Side-chain edits in a minibinder against a phage protein

A histidine in a loop marks one edge of the binding site on this phage protein. Beside it lies a helical surface where nonpolar side chains are bordered by charged ones. The binder is an 88-residue miniprotein that faces this surface with two helices and a C-terminal loop. All structures and effects described here are model predictions, and none has been checked by experiment.

Target sequence: MKYFEFNKQEYWALVAAETLEKACEVYAEEVAYYSIEEVKEVGEPKEMHPIDAALMYERAVLKEGDDRKLSEIAKEFISLKNTTVLITSELA

Starting binder: GISEAQMARALRLARFIARHDRAEVEVRLESPDTLVFEYGDPPLTLTMELKDGRIASAEYEGDGPEEELRDLAEALEILFRLALAPKQ

Co-folded model of the target and the binder:
Amino acid sequence: MKYFEFNKQEYWALVAAETLEKACEVYAEEVAYYSIEEVKEVGEPKEMHPIDAALMYERAVLKEGDDRKLSEIAKEFISLKNTTVLITSELA
Amino acid sequence: GISEAQMARALRLARFIARHDRAEVEVRLESPDTLVFEYGDPPLTLTMELKDGRIASAEYEGDGPEEELRDLAEALEILFRLALAPKQ
Repeated sequence: MKYFEFNKQEYWALVAAETLEKACEVYAEEVAYYSIEEVKEVGEPKEMHPIDAALMYERAVLKEGDDRKLSEIAKEFISLKNTTVLITSELA
Repeated sequence: GISEAQMARALRLARFIARHDRAEVEVRLESPDTLVFEYGDPPLTLTMELKDGRIASAEYEGDGPEEELRDLAEALEILFRLALAPKQ
């Protein structure tokens, strides 16, 4: 599983996907509701190292007042496949 | 063994855990092929045997309720596997 940061488009997102093409499909469908062509026109997402994605996810859920154990958060993170991990509202 | 980049990510993970749990932790290489993580509360040692820069097996030992130790060890193994993942 790879992790892609969409930081050039109107809405920031972190996406878990097997490929860049799949990440753009997920973003277009779940985040922006744009065509894949429109998502790609703005710019390519940046691939993020898995631990950086995991720690960003953990910081975000903890910031929202989630007091679950690290084990529960870690298991949830690795279960996210071909889907949005974080969106702008979860960061700020 | 593991690369400098892998060790740097393992150290960053250890610092995050220490800050999050307000706990004393340590990560070290016991040998080129053995990464050890020590956690202070509950006391837990996770010993990770490495092969080709990846965790081949992991064992834990600790002091406290077994279910809590197992949950903690499972989380730590997940996170260290992610930290040691090769660059893409």

Binder helix 1 runs from the target's histidine, H49, past D52 and L55 to L62. Helix 2 lies against target P50, I51 and the stretch from S71 to I78. Each step makes one edit to the incumbent, meaning the best design so far, and is judged against it.

Step 1. The first edit is L to T at position 82, in helix 2, where leucine rests against target P50, I51 and F77. Once threonine is in the sequence, affinity is predicted to be lower, so the starting design remains the incumbent. T82 reaches P50 and I51 but not F77, and binder I78 loses touch with target I78. A short, partly polar side chain probably covers this nonpolar patch less well.

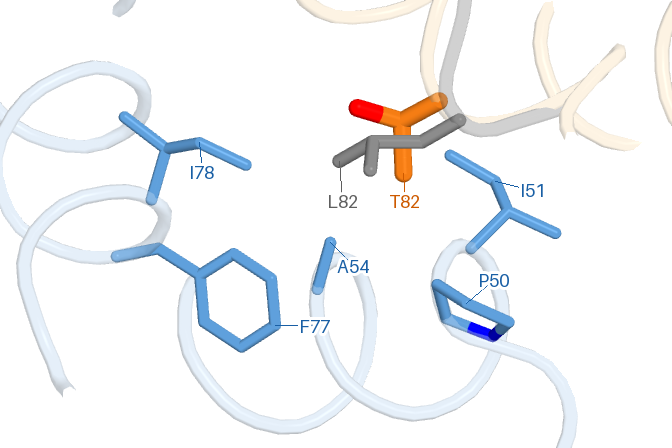
L to T at position 82, with the old side chain in gray, the new one in orange, and target P50, I51, A54, F77 and I78 in blue. These views use one predicted model apiece and draw its polar contacts as dashes; the discussion ignores those that don't recur across predictions.

Step 2. Next comes A to L at position 83, a helix 2 residue that touches target I51. Carrying this edit, the modelled complex appears less stable than the incumbent, and alanine stays. L83 still meets only I51, while the salt bridge between binder R12 and target D52 disappears. The added bulk may disturb how the neighboring helix sits.

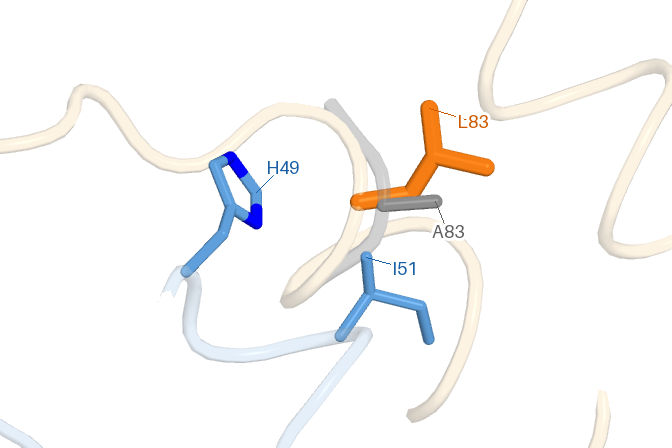
A to L at position 83, beside target H49 and I51.

Step 3. The edit L to A at position 82 trims the side chain that contacts target P50, I51 and F77 to a methyl group. The change seems to hurt predicted binding and is dropped. A82 keeps P50 and I51 but falls short of F77. Since alanine adds no polar group, lost reach alone is likely enough to carry a cost.

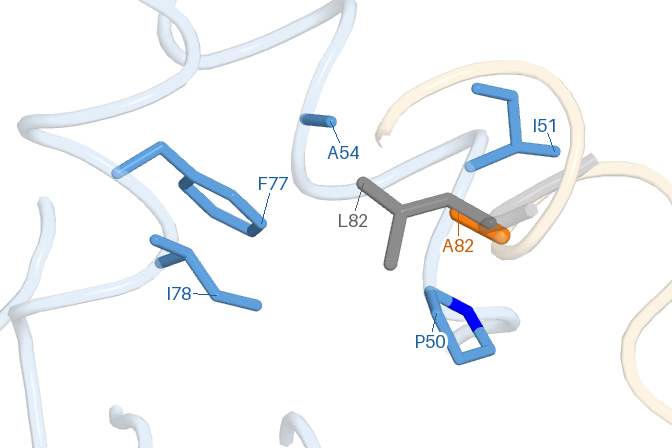
L to A at position 82, with target P50, I51 and F77.

Step 4. With L to S at position 82, a small hydroxyl-bearing residue replaces the leucine lying on target P50, I51 and F77. Per the model, binding moves sharply downward relative to the incumbent, which keeps L82. The binder can no longer be placed reliably on the target, so there are no contacts to interpret. Serine plausibly combines two drawbacks, small size and polarity.

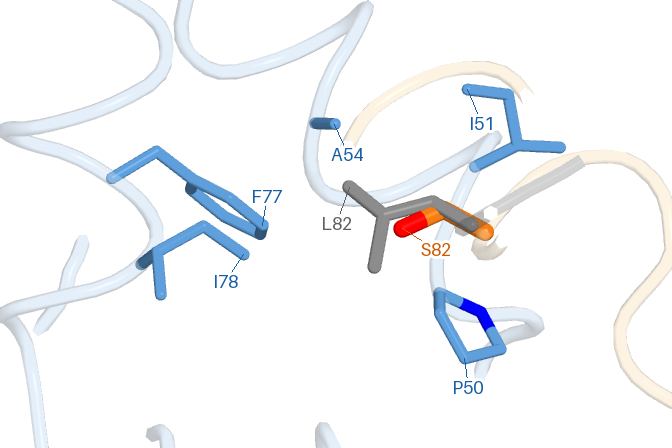
L to S at position 82, shown with target P50, I51 and F77.

Step 5. The edit L to M at position 82 offers target P50, I51 and F77 a longer, unbranched partner in place of leucine. For this binder, methionine is predicted to hinder binding, and it is not kept. M82 retains the same partners, and binder I17 gains contact with target L70, so the contacts do not explain the loss. The cost of ordering a more flexible side chain is one possibility.

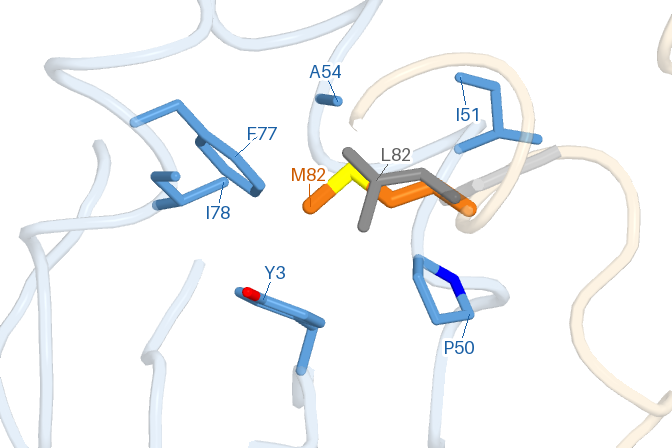
L to M at position 82, among target Y3, P50, I51, A54, F77 and I78.

Step 6. In helix 1, F to W at position 16 enlarges a ring that lies against target L55, E58 and R59. The variant is expected to keep roughly the affinity of the incumbent, which stays in place. W16 touches L55 and E58 but no longer R59. The larger ring apparently fits without finding anything more to hold.

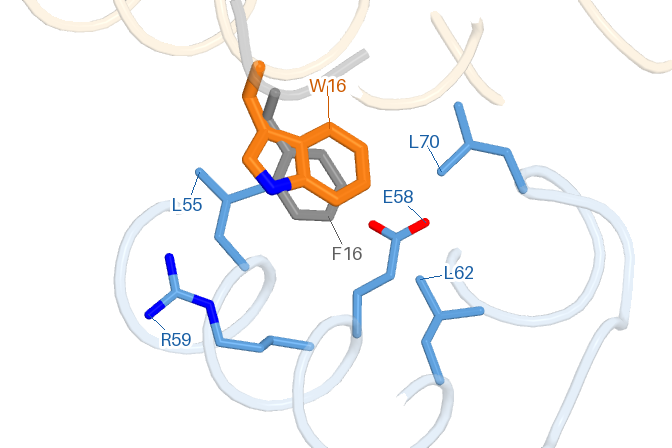
F to W at position 16, near target L55, E58, R59, L62 and L70.

Step 7. The edit A to M at position 83 puts a long, flexible side chain where alanine meets target I51. Once it is in the sequence, computed affinity is lower, and A83 is retained. M83 touches I51 and gains no other partner. With leucine and methionine both falling behind, the space here seems suited to a small residue.

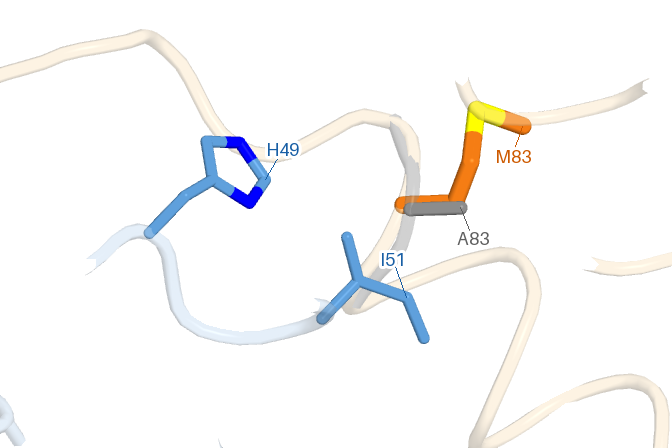
A to M at position 83, beside target H49 and I51.

Step 8. In the C-terminal loop, K to S at position 87 replaces a lysine that has no lasting contact with the target. Carrying serine, the modelled complex appears more stable, and this variant becomes the incumbent. S87 only grazes target H49, which hardly explains the gain. Removing a long, positively charged side chain may let the loop settle more easily.

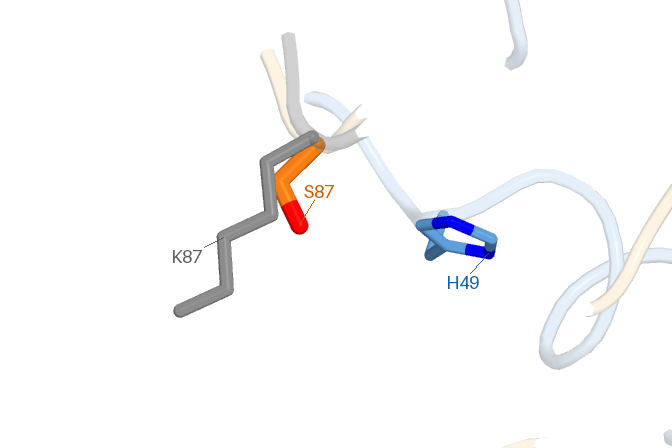
K to S at position 87, near target H49.

Step 9. The edit I to A at position 78 shortens a helix 2 side chain that leans on the target's own I78. The change seems to do essentially nothing to predicted binding and is not carried forward. A78 makes only faint contact there. Binder I17 picks up target L70, while the hydrogen bond from binder D71 to target S71 and the salt bridge from binder E74 to target K75 are lost. These shifts may offset one another, or the isoleucine may contribute little.

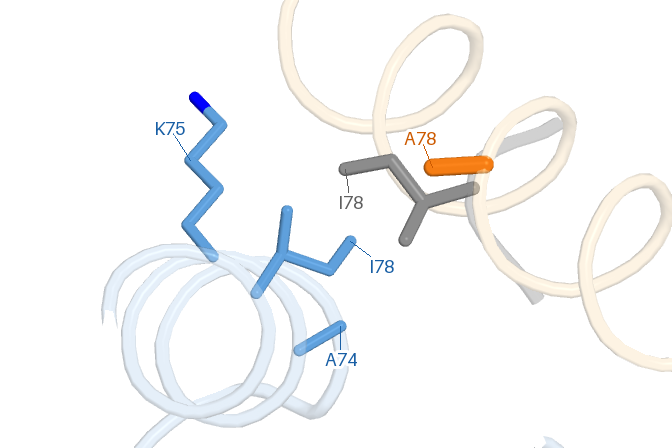
I to A at binder position 78, facing target A74, K75 and I78.

Step 10. With F to L at position 16, an aliphatic side chain replaces the ring on target L55, E58 and R59. Per the model, binding moves downward, and the incumbent stands. L16 contacts L55, E58 and L70, binder I17 also reaches target L70, and binder H20 hydrogen-bonds to target E58. However, binder D71 and E74 lose their salt bridges to target K75, and D71 its hydrogen bond to target S71. The losses along helix 2 may outweigh the gains along helix 1.

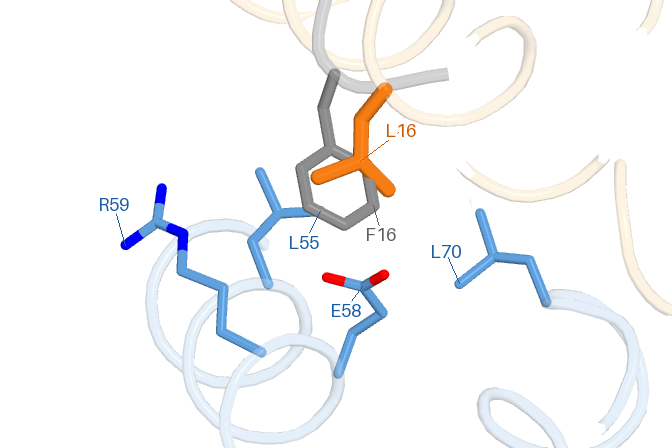
F to L at position 16, with target L55, E58, R59 and L70.

Step 11. The edit L to F at position 82 brings an aromatic ring to the spot where leucine meets target P50, I51 and F77. For this binder, the ring is predicted to hinder binding, so leucine stays. F82 keeps those partners and adds target A54 and I78. Touching more residues need not mean fitting better, and the patch probably prefers leucine's shape.

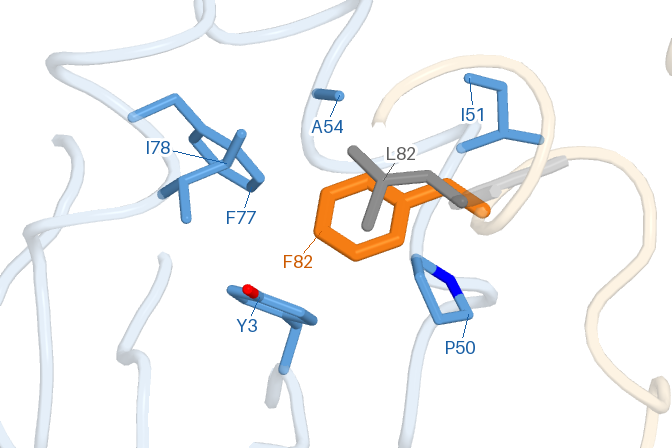
L to F at position 82, among target Y3, P50, I51, A54, F77 and I78.

Step 12. In helix 1, R to I at position 9 replaces an arginine that hydrogen-bonds to target H49 and lies along H49 and I51. The variant is expected to lose affinity and is set aside. I9 merely brushes H49. Elsewhere, binder R19 comes near the like-charged target R59, and binder D71 loses its salt bridge to target K75. Isoleucine lacks arginine's reach and hydrogen-bonding group, which likely accounts for the decline.

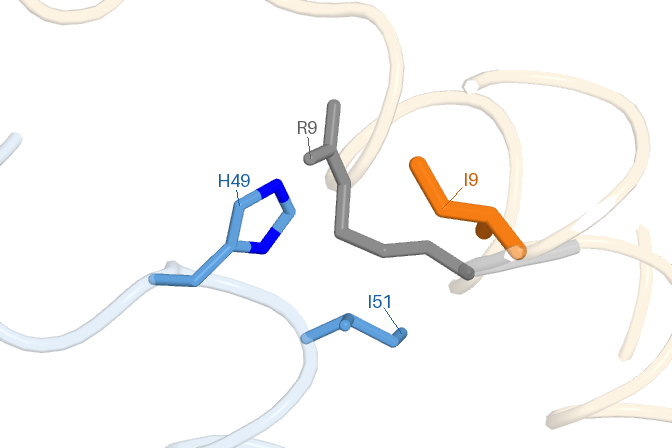
R to I at position 9, beside target H49 and I51.

Step 13. The edit A to G at position 75 removes a helix 2 methyl group that sits against target S71. The change seems to help predicted binding, and G75 joins S87 in the new incumbent. Glycine lightly touches target S71, A74 and K75. Binder I17 now meets target L70, binder D21 meets target K69, and binder D41 forms a backbone hydrogen bond with K69. Binder F16 lets go of target E58, and binder D71 loses its hydrogen bond to target S71. Glycine usually costs helix stability, but here it may let the binder settle closer around K69 and L70.

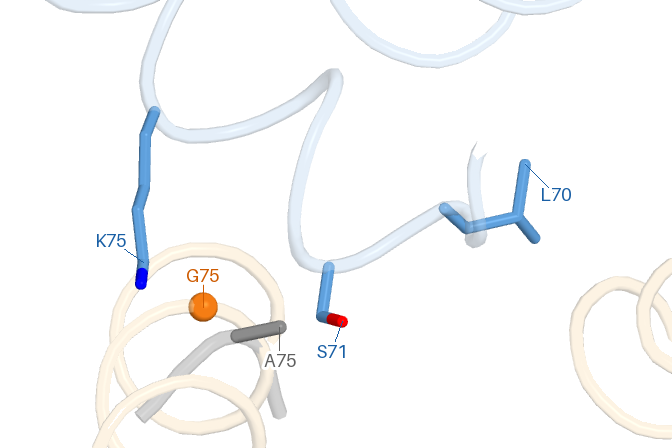
A to G at position 75, facing target L70, S71 and K75.

Step 14. Next is F to V at position 16, where the ring now contacts target L55, R59 and L70. Once valine is in the sequence, predicted affinity is higher, and this design takes over as incumbent. V16 touches only L55, but binder H20 gains a hydrogen bond to target E58 and rests against E58 and K69. Binder I17 leaves target L70, and binder D71 loses its salt bridge to target K75. Valine may give H20 room. Yet leucine also allowed the E58 bond and fared worse, so valine's shape or the presence of G75 probably matters too.

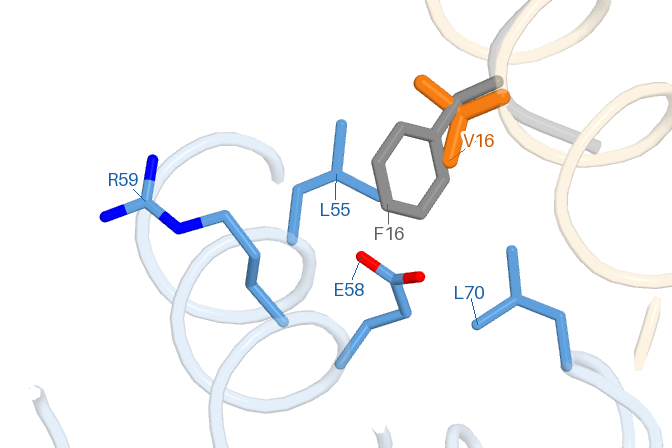
F to V at position 16, with target L55, E58, R59 and L70.

Step 15. The edit D to N at position 71 neutralizes a helix 2 residue that makes a backbone hydrogen bond with target K75. Carrying asparagine, the modelled complex appears about as stable as the incumbent, so D71 remains. N71 makes the same bond, which suggests that the side chain's charge matters little in this design.

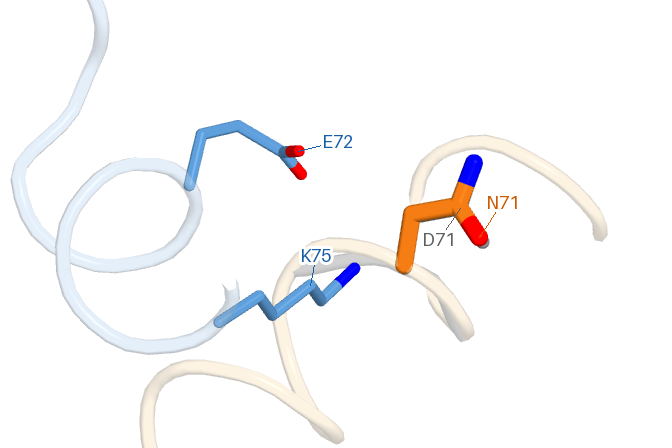
D to N at position 71, near target E72 and K75.

Step 16. With R to D at position 9, a short acidic residue replaces the arginine that bonds to target H49 and lies over I51. Per the model, binding moves steeply downward, and R9 stays. D9 has no persistent target contact, binder L13 separates from target I51, and binder L82 from target I78. Aspartate gives up arginine's contacts and may also be repelled by nearby target D52, which could explain why it costs more than isoleucine.

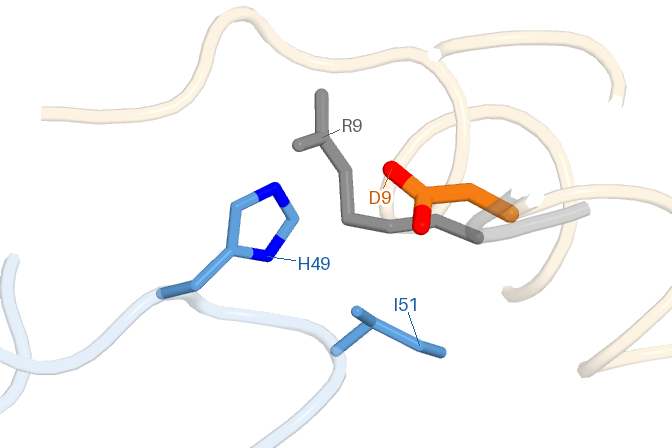
R to D at position 9, beside target H49 and I51.

Step 17. At the binder's C-terminus, Q to F at position 88 replaces a glutamine that just skims target E47. For this binder, the edit is predicted to be about binding-neutral, and it is not adopted. F88 spreads over target E47, M48 and H49. Chain ends tend to be mobile, so the cost of holding this one still may cancel the added packing.

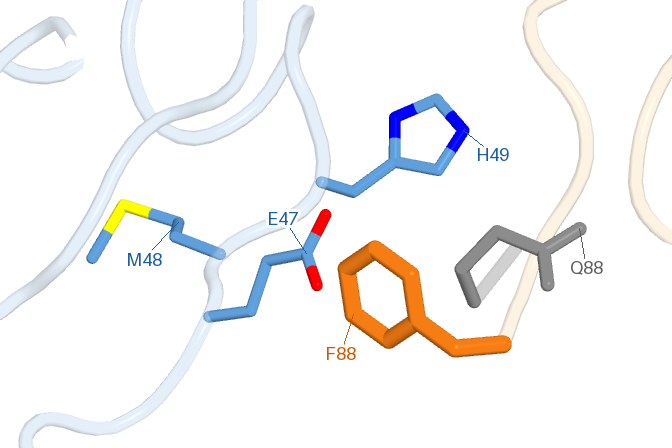
Q to F at position 88, with target E47, M48 and H49.

Step 18. The edit G to Y at position 75 places a large ring where glycine lightly contacts target S71, A74 and K75. The variant is expected to lose affinity, so glycine is kept. Y75 hydrogen-bonds to target E58 and presses on E58, L70, S71 and A74, and the binder shifts position. Binder E67 and D71 gain salt bridges to target K69, and binder L79 reaches target I51, but binder R9 leaves I51 and binder H20 loses E58. Tyrosine seems to win its contacts by displacing a more favorable arrangement.

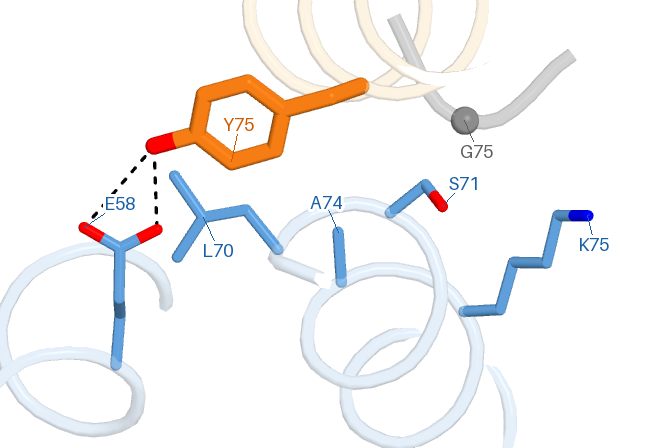
G to Y at position 75, among target E58, L70, S71, A74 and K75.

Step 19. The edit S to T at position 87 adds a methyl group to the loop residue that grazes target H49. The change seems to leave predicted binding about where it is, and the incumbent holds. T87 touches H49 just as lightly, consistent with a position that accepts either small, neutral, polar residue.

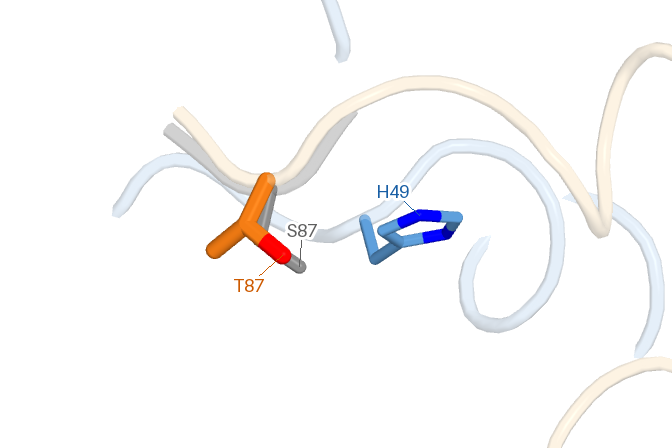
S to T at position 87, near target H49.

The best design overall is the incumbent from step 14, which carries K to S at position 87, A to G at position 75 and F to V at position 16. Its predicted binding is far better than that of the start, and its interface is modelled with confidence.

Final binder: GISEAQMARALRLARVIARHDRAEVEVRLESPDTLVFEYGDPPLTLTMELKDGRIASAEYEGDGPEEELRDLAEGLEILFRLALAPSQ

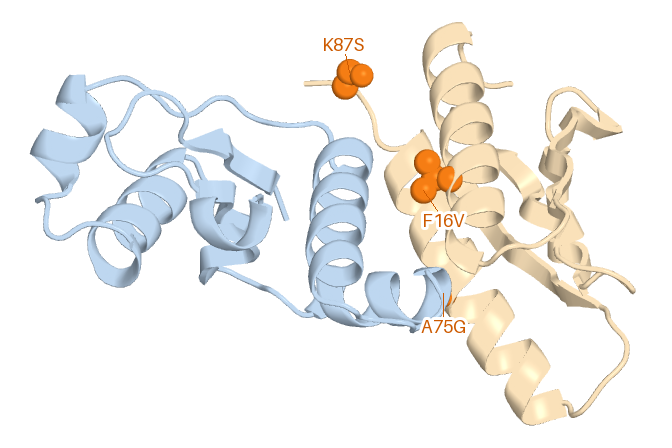
The whole final complex, with the target in pale blue, the binder in pale orange, and the side chains that differ from the start as orange spheres.

The predictions favor a binder that holds the region around target H49 and I51 from both helices. Binder position 9 wants arginine, which hydrogen-bonds to H49 and lies over I51. Position 82 wants leucine against target P50, I51, F77 and I78, where smaller, more flexible and aromatic replacements all fall behind. Unedited contacts surround these anchors: binder R12 pairs with target D52, binder L13 touches target I51, binder L79 covers target L70 and A74, and the backbone of binder A85 bonds to target H49.

Elsewhere the predictions favor small side chains: alanine at binder position 83, glycine at 75, and serine or threonine at 87. With G75 present, valine is preferred to phenylalanine at 16, where it meets target L55 while binder H20 engages target E58. Positions 71, 78 and 88 each tolerate the one alternative tried. The models argue against bulk at 75 and 83, and most strongly against serine at 82 and aspartate at 9.